Client: My target is a tail fiber assembly protein from Gammaproteobacteria: MKKPEFIEGLHPIIKWAEIRKYRDHLISETDWTQMPDAPLSSAQKTEFANYRQALRDVPNNAGDPDDVEWPEKPAI

The starting binder is this nanobody: EVQLVESGGGVVQPGGSLRLSCAASGFTISGKDMYWYRQAAGIERELIAAIFSRDETDYVDSVKGRFTISRDNSENTMYLQMNSLRAEDTGLYYCATPDESKGSLLDLYWGQGTLVTVSS

Predicted complex (target, then binder):
Amino acid sequence: MKKPEFIEGLHPIIKWAEIRKYRDHLISETDWTQMPDAPLSSAQKTEFANYRQALRDVPNNAGDPDDVEWPEKPAI
Amino acid sequence: EVQLVESGGGVVQPGGSLRLSCAASGFTISGKDMYWYRQAAGIERELIAAIFSRDETDYVDSVKGRFTISRDNSENTMYLQMNSLRAEDTGLYYCATPDESKGSLLDLYWGQGTLVTVSS
């Protein structure tokens, strides 16, 4: 799944729906990092937990869906 | 077969309240984006409220604070609680959900609509 790109004139609520679907996709890609037996250090697990929280906050951080900035996924 | 059936419309005085229902069949509403639209005579349908996959909600400014979208997953039914109704809220109210087989949020399944009339 790719970052949302919006056609001109698309309703803002529909833009937010696409943003929320992409956010959910990014969260799901990192579910494994929160498993007890994930091969990650404690520091890495914390970095991914913070990234996942930043993703959950995306719809609240911008008033305009065209201004959304995506957090950077931690490096392994 | 995906079906959406709206109910709960009626005639109400300004300042009154109504609760609309959207009973879904052929799919499970839990975790799905679902919308309410309305259509006044002579204008295009307008999106007024949304409930998203994590039950987050959004509203257009004209209904914010007066309307509340919600759902009951055990009844597979979405609701629109409409308070402080105004004459300009008169119209046909539709529930809708994306056809996920189509890959566009503009390709929607629709219900038949339920009529809301706000008159003194």

How does it sit?

Consultant: Every structure and outcome here is computed, so treat them as plausible predictions that no measurement has confirmed. Numbering is sequential along each chain, not by an antibody scheme.

The site is mostly helical. The binder's Tyr35, framework Leu47, Asp58, Leu105 and Leu106 cover a largely nonpolar patch around target Leu10, Ile13 and Ile14. In CDR2, Phe52 lies against target Ala17 and Arg20, while Ser53, Arg54 and Glu56 face the charged cluster of target Arg20, Arg23 and Asp24. Asp33 in CDR1 forms a salt bridge with target Lys21.

Client: Binder Asp58, in CDR2, rests on target Ile13. What does D58G do?

Consultant: Predicted affinity is about the same, so the starting design remains the parent, the one each variant is made from and compared with. Glycine only grazes Ile13, which suggests the aspartate adds little overall.

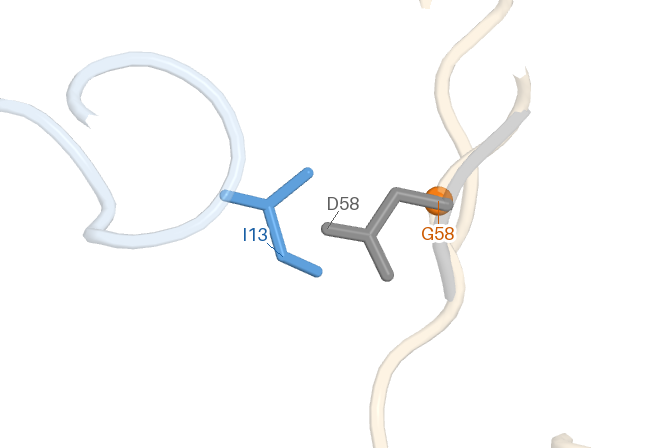
D58G beside target Ile13, with the old side chain gray, the new residue orange and the target blue. Only one of the repeated predictions is pictured each time, with dashes for its possible hydrogen bonds; the text counts only contacts that most of the models share.

Client: And A50V? That CDR2 alanine just brushes target Ile13.

Consultant: It is predicted to weaken binding greatly. No reliable pose emerges, so contacts cannot explain the loss, though there may be no room for a branched side chain.

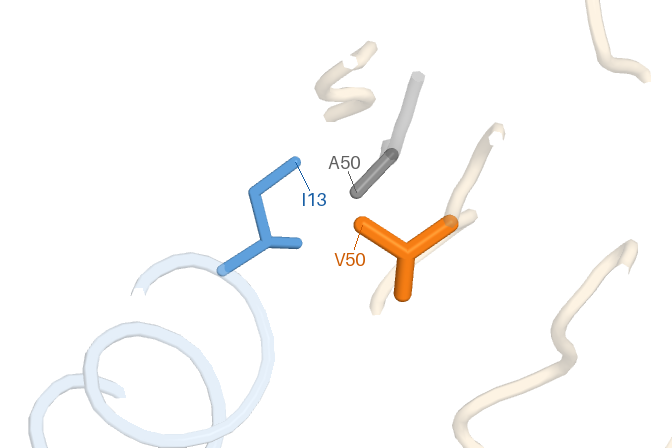
A50V with target Ile13.

Client: Binder Arg54 pairs with target Asp24 and lies near target Arg23 and Arg56. What about R54D?

Consultant: Predicted affinity is higher, and this variant becomes the parent. Asp54 forms salt bridges with target Arg20 and Arg23, and binder Phe52 gains contact with target Trp16. Turning repulsion into attraction probably outweighs the salt bridges lost, including binder Glu56's to Arg20.

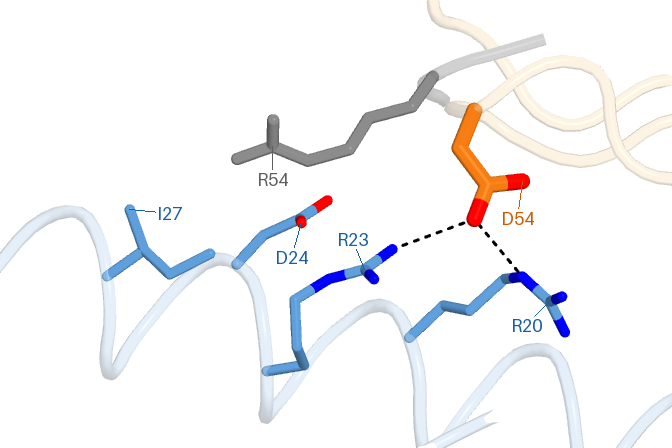
R54D among target Arg20, Arg23 and Asp24.

Client: What if the binder's Asp58, still against target Ile13, reverses its charge with D58R?

Consultant: That is predicted to weaken binding. Arg58 keeps the Ile13 contact but approaches target Arg20, and the pose shifts, taking binder Phe52 off target Trp16 and Arg20. Repulsion between the arginines is a likely cause.

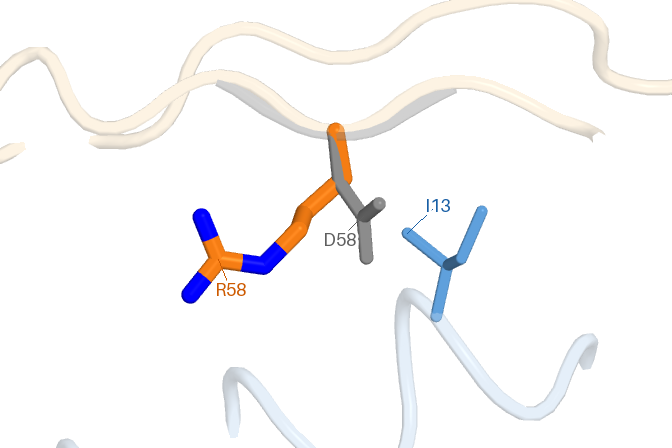
D58R next to target Ile13.

Client: Binder Ser53 hydrogen-bonds to target Asp24. How does S53Y fare?

Consultant: Predicted affinity is much lower. Tyrosine keeps that bond and reaches target Lys21, but the binder moves: its Phe52 leaves target Trp16 and Arg20, and its Asp54 loses the bridge to Arg20. The ring seems too bulky to let CDR2 settle.

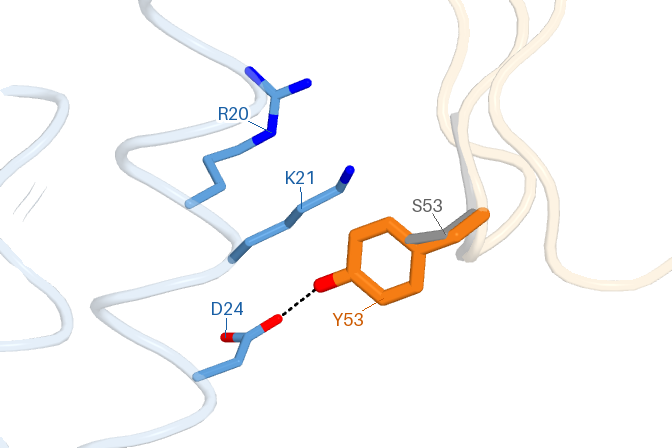
S53Y with target Arg20, Lys21 and Asp24.

Client: In CDR1, Tyr35 leans on target Ile14. What comes of Y35W?

Consultant: Predicted affinity hardly changes, and the parent stays. Tryptophan spreads across target Ile13, Ile14 and Ala17, but binder Ser53 loses its hydrogen bond to target Asp24. The two effects may cancel.

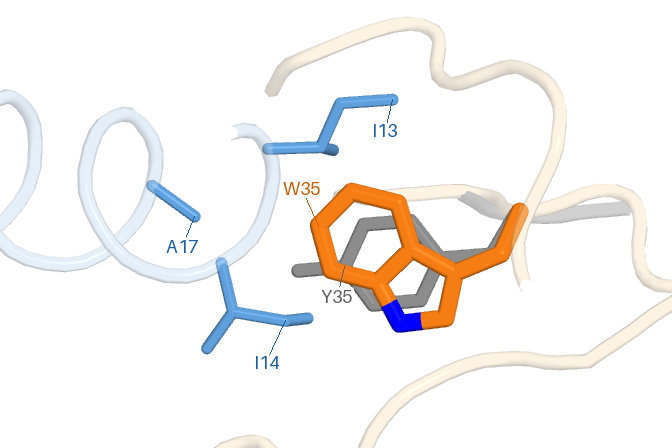
Y35W with target Ile13, Ile14 and Ala17.

Client: Gly103 in CDR3 makes only glancing contact with target Lys21. Does G103Q matter?

Consultant: It leaves predicted affinity essentially level and is not kept. Glutamine also just skims Lys21, and the other contacts are unchanged.

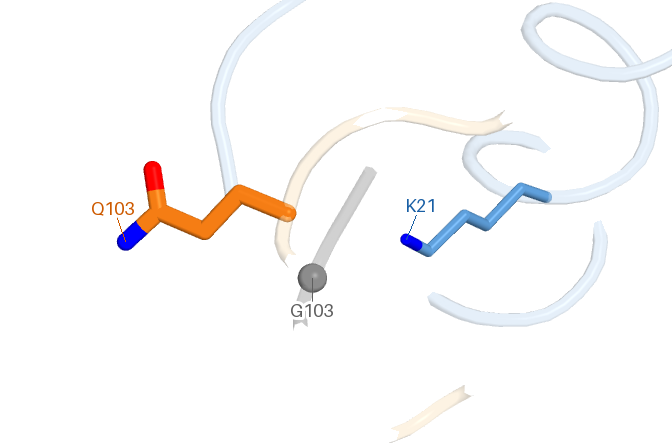
G103Q near target Lys21.

Client: And G103K, at that same glycine?

Consultant: This one is predicted to strengthen binding and is carried forward. Lys103 has no stable partner on the target, so its contacts do not explain the gain. Elsewhere, binder Asp33 regains its bridge to target Lys21 and meets Ala17, though it also nears target Glu18 and some other contacts lapse.

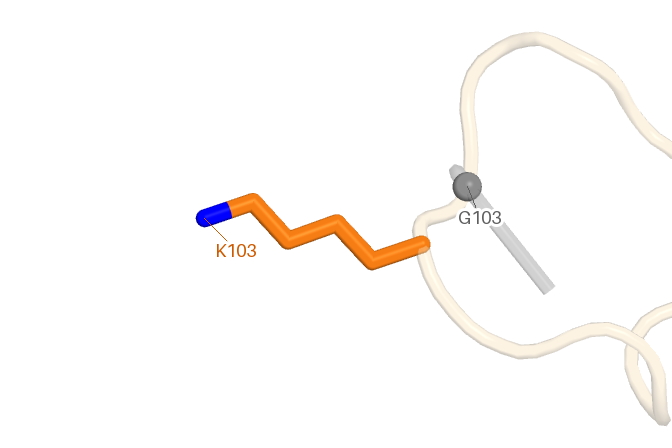
G103K on the binder, with no target residue close enough to draw.

Client: What does D58M do, replacing the binder aspartate that lies on target Ile13?

Consultant: Predicted affinity is lower. Methionine touches both target Ile13 and Trp16, but binder Asp33 loses its contacts with target Ala17 and Lys21. That may offset the added packing, although the cause is unclear.

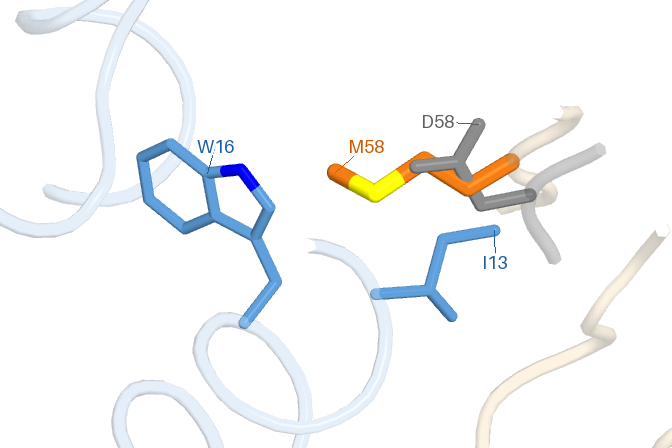
D58M with target Ile13 and Trp16.

Client: Consider F52S+E56P+Y59F in CDR2. Phe52 covers target Ile13, Trp16, Ala17 and Arg20, Glu56 rests on Arg20, and Tyr59 grazes Ile13.

Consultant: The combination is predicted to weaken binding severely. The binder cannot be placed with confidence. Losing the central aromatic ring is a plausible cause, and proline may distort the loop, but their effects cannot be separated.

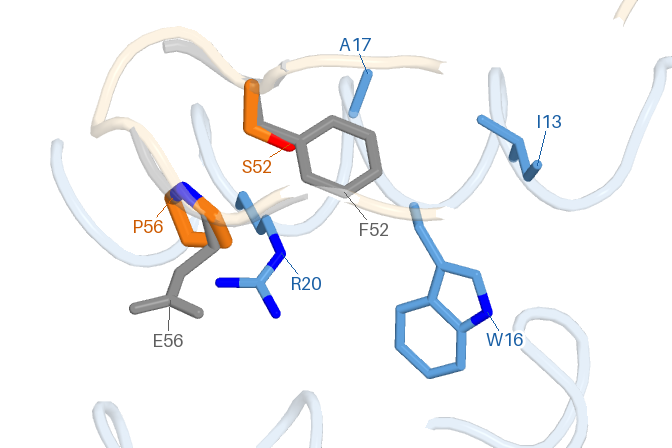
F52S and E56P with target Ile13, Trp16, Ala17 and Arg20.

Client: How about K32R+D54R+L105P? Lys32 in CDR1 has no lasting contact, Asp54 bridges to target Arg20 and Arg23, and Leu105 in CDR3 sits on target Leu10, Ile14 and Glu18.

Consultant: Predicted affinity is lower than the parent's. Arg32 finds no steady partner, and Pro105 keeps Ile14 and Glu18. Arg54 pairs with target Asp24 but again lies near Arg23. I suspect that charge reversal, given the earlier result at this position.

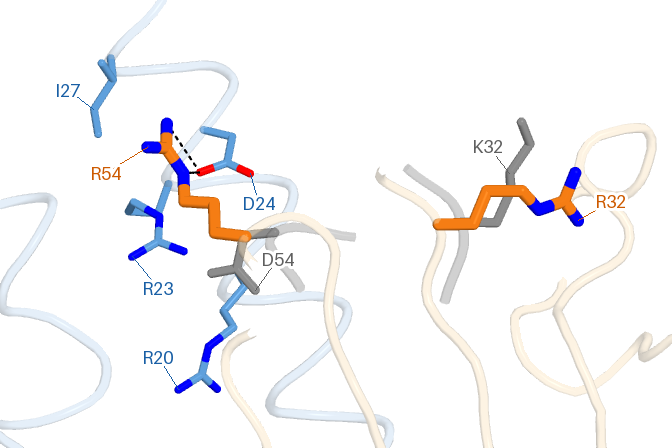
D54R and K32R, with target Arg20, Arg23 and Asp24.

Client: And D33S+D58M+L105P? Binder Asp33 touches target Ala17 and pairs with Lys21 close to Glu18. Binder Asp58 still rests on target Ile13, and Leu105 on Leu10, Ile14 and Glu18.

Consultant: Together they are predicted to strengthen binding, and all three enter the parent. Ser33 only brushes Ala17, Met58 contacts target Ile13 and Trp16, and Pro105 keeps the leucine's partners. Binder Ser53 recovers its bond to target Asp24. Removing a negative charge near Glu18 may help, and proline may stiffen CDR3. No single substitution can take the credit, and D58M alone is unfavorable in the previous parent.

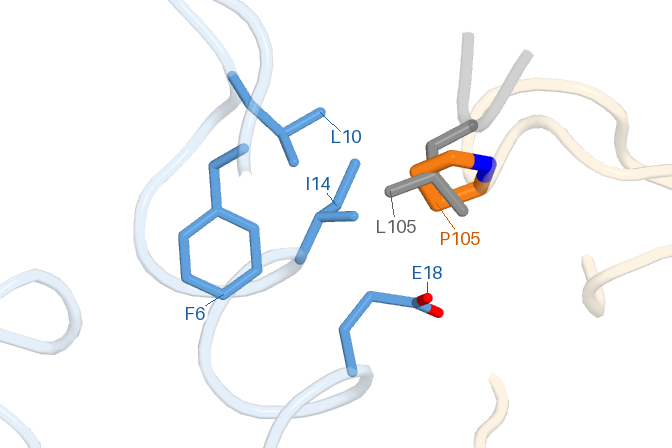
L105P with target Leu10, Ile14 and Glu18.

Client: In this parent, what does D54R do alone? The binder aspartate still pairs with target Arg20 and Arg23.

Consultant: Predicted affinity is far lower. Arg54 bridges to target Asp24, and binder Glu56 picks up both target arginines, yet that does not compensate. The likely problem is a positive charge beside Arg23 where a negative one was.

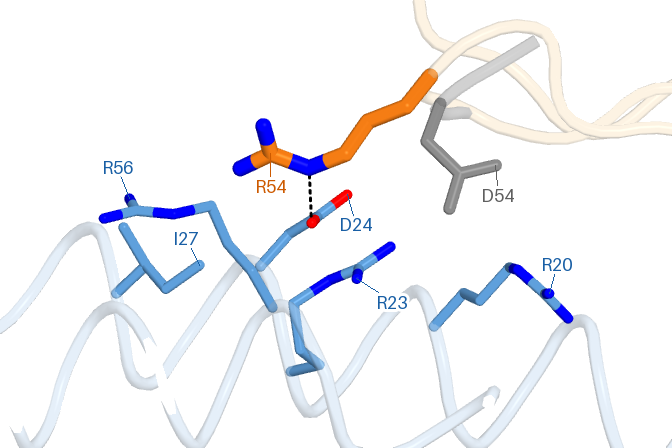
D54R among target Arg20, Arg23, Asp24 and Arg56.

Client: Binder Pro105 lies against target Leu10, Ile14 and Glu18. What about P105N?

Consultant: It is predicted to weaken binding. Asparagine hydrogen-bonds to Glu18 but gives up Leu10 and Ile14, suggesting that nonpolar contact is worth more here than an added polar bond.

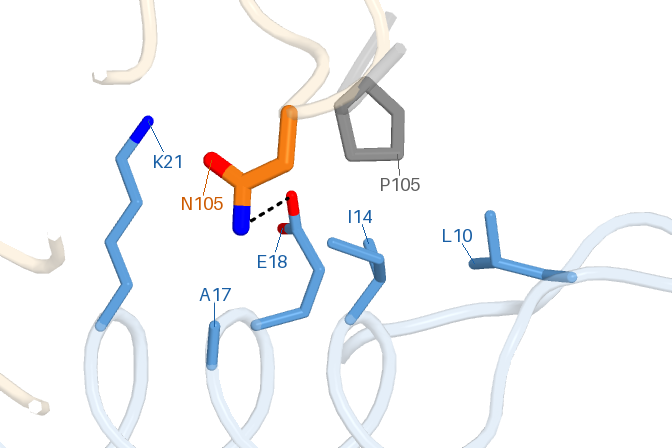
P105N with target Leu10, Ile14 and Glu18.

Client: What happens with S33I+E56D+M58W? Binder Ser33 and Glu56 lightly touch target Ala17 and Arg20, respectively, and Met58 lies on target Ile13 and Trp16.

Consultant: Predicted affinity is much lower. Ile33 packs against Ala17 and Asp56 bridges to Arg20, but Trp58 trades Trp16 for target His11, and binder Leu47 loses target Ile14. The larger side chains may disturb the fit, though none is isolated here.

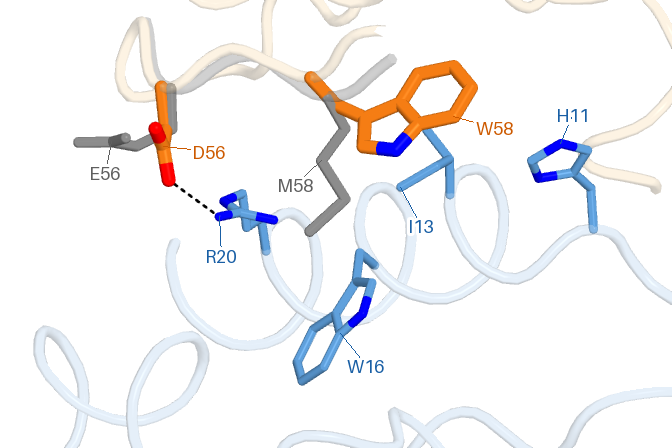
M58W and E56D with target His11, Ile13, Trp16 and Arg20.

Client: And F52E+M58V+Y59Q? Binder Phe52 spans target Ile13, Trp16, Ala17 and Arg20, Met58 shares Ile13 and Trp16, and Tyr59 skims Ile13.

Consultant: These are predicted to weaken binding sharply. There is no trustworthy pose to read contacts from. Stripping nonpolar surface from the part of CDR2 that covers Ile13 and Trp16 is a reasonable explanation, without singling out one substitution.

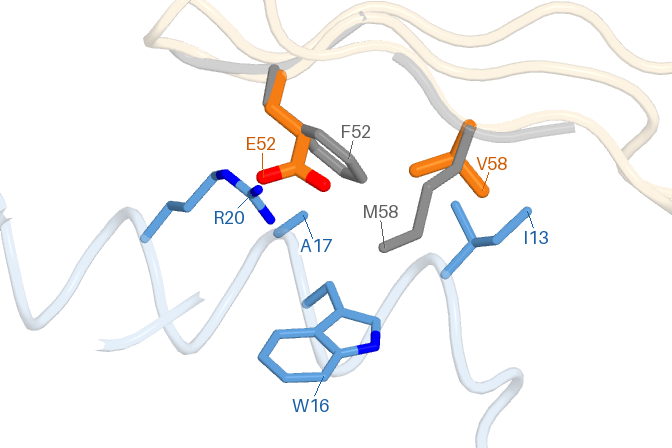
F52E and M58V with target Ile13, Trp16, Ala17 and Arg20.

Client: Which design comes out best overall?

Consultant: The one carrying D33S+R54D+D58M+G103K+L105P. Its predicted affinity is far higher than the starting design's, and its interface is modelled with confidence. Its sequence is: EVQLVESGGGVVQPGGSLRLSCAASGFTISGKSMYWYRQAAGIERELIAAIFSDDETMYVDSVKGRFTISRDNSENTMYLQMNSLRAEDTGLYYCATPDESKKSPLDLYWGQGTLVTVSS

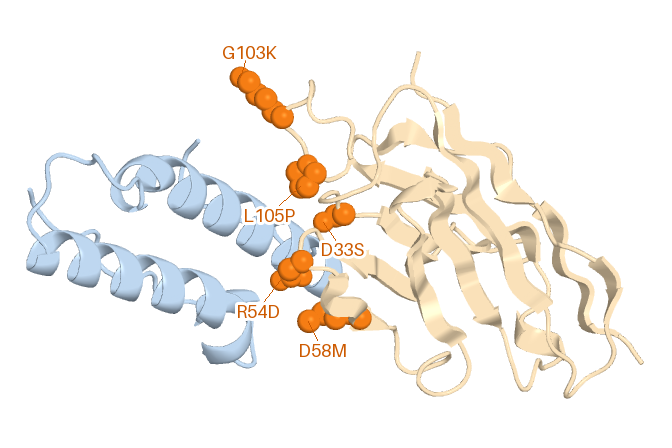
The whole final complex, with the target pale blue, the binder pale orange and the side chains that differ from the start as orange spheres.

Client: So what does this target want from a binder?

Consultant: The predictions favor nonpolar cover for its hydrophobic patch and a negative charge facing its arginines. The clearest preference is for binder Asp54, paired with target Arg20 and Arg23. Beside it, a small Ser53 bonds to target Asp24, and aromatic Phe52 lies across target Ile13, Trp16, Ala17 and Arg20, although the case for Phe52 rests on combined substitutions.

Binder Leu47, Met58, Pro105 and Leu106 complete the cover over target Leu10, Ile13, Ile14 and Trp16. Methionine at 58 is favored only in the company of Ser33 and Pro105, and lysine at 103 helps without an evident contact.

The predictions argue against arginine at binder position 54 or 58, extra bulk at 50 or 53, asparagine in place of Pro105, and combinations that remove Phe52. They also suggest judging any new contact by what it displaces, since added packing or salt bridges often leave predicted affinity level or lower.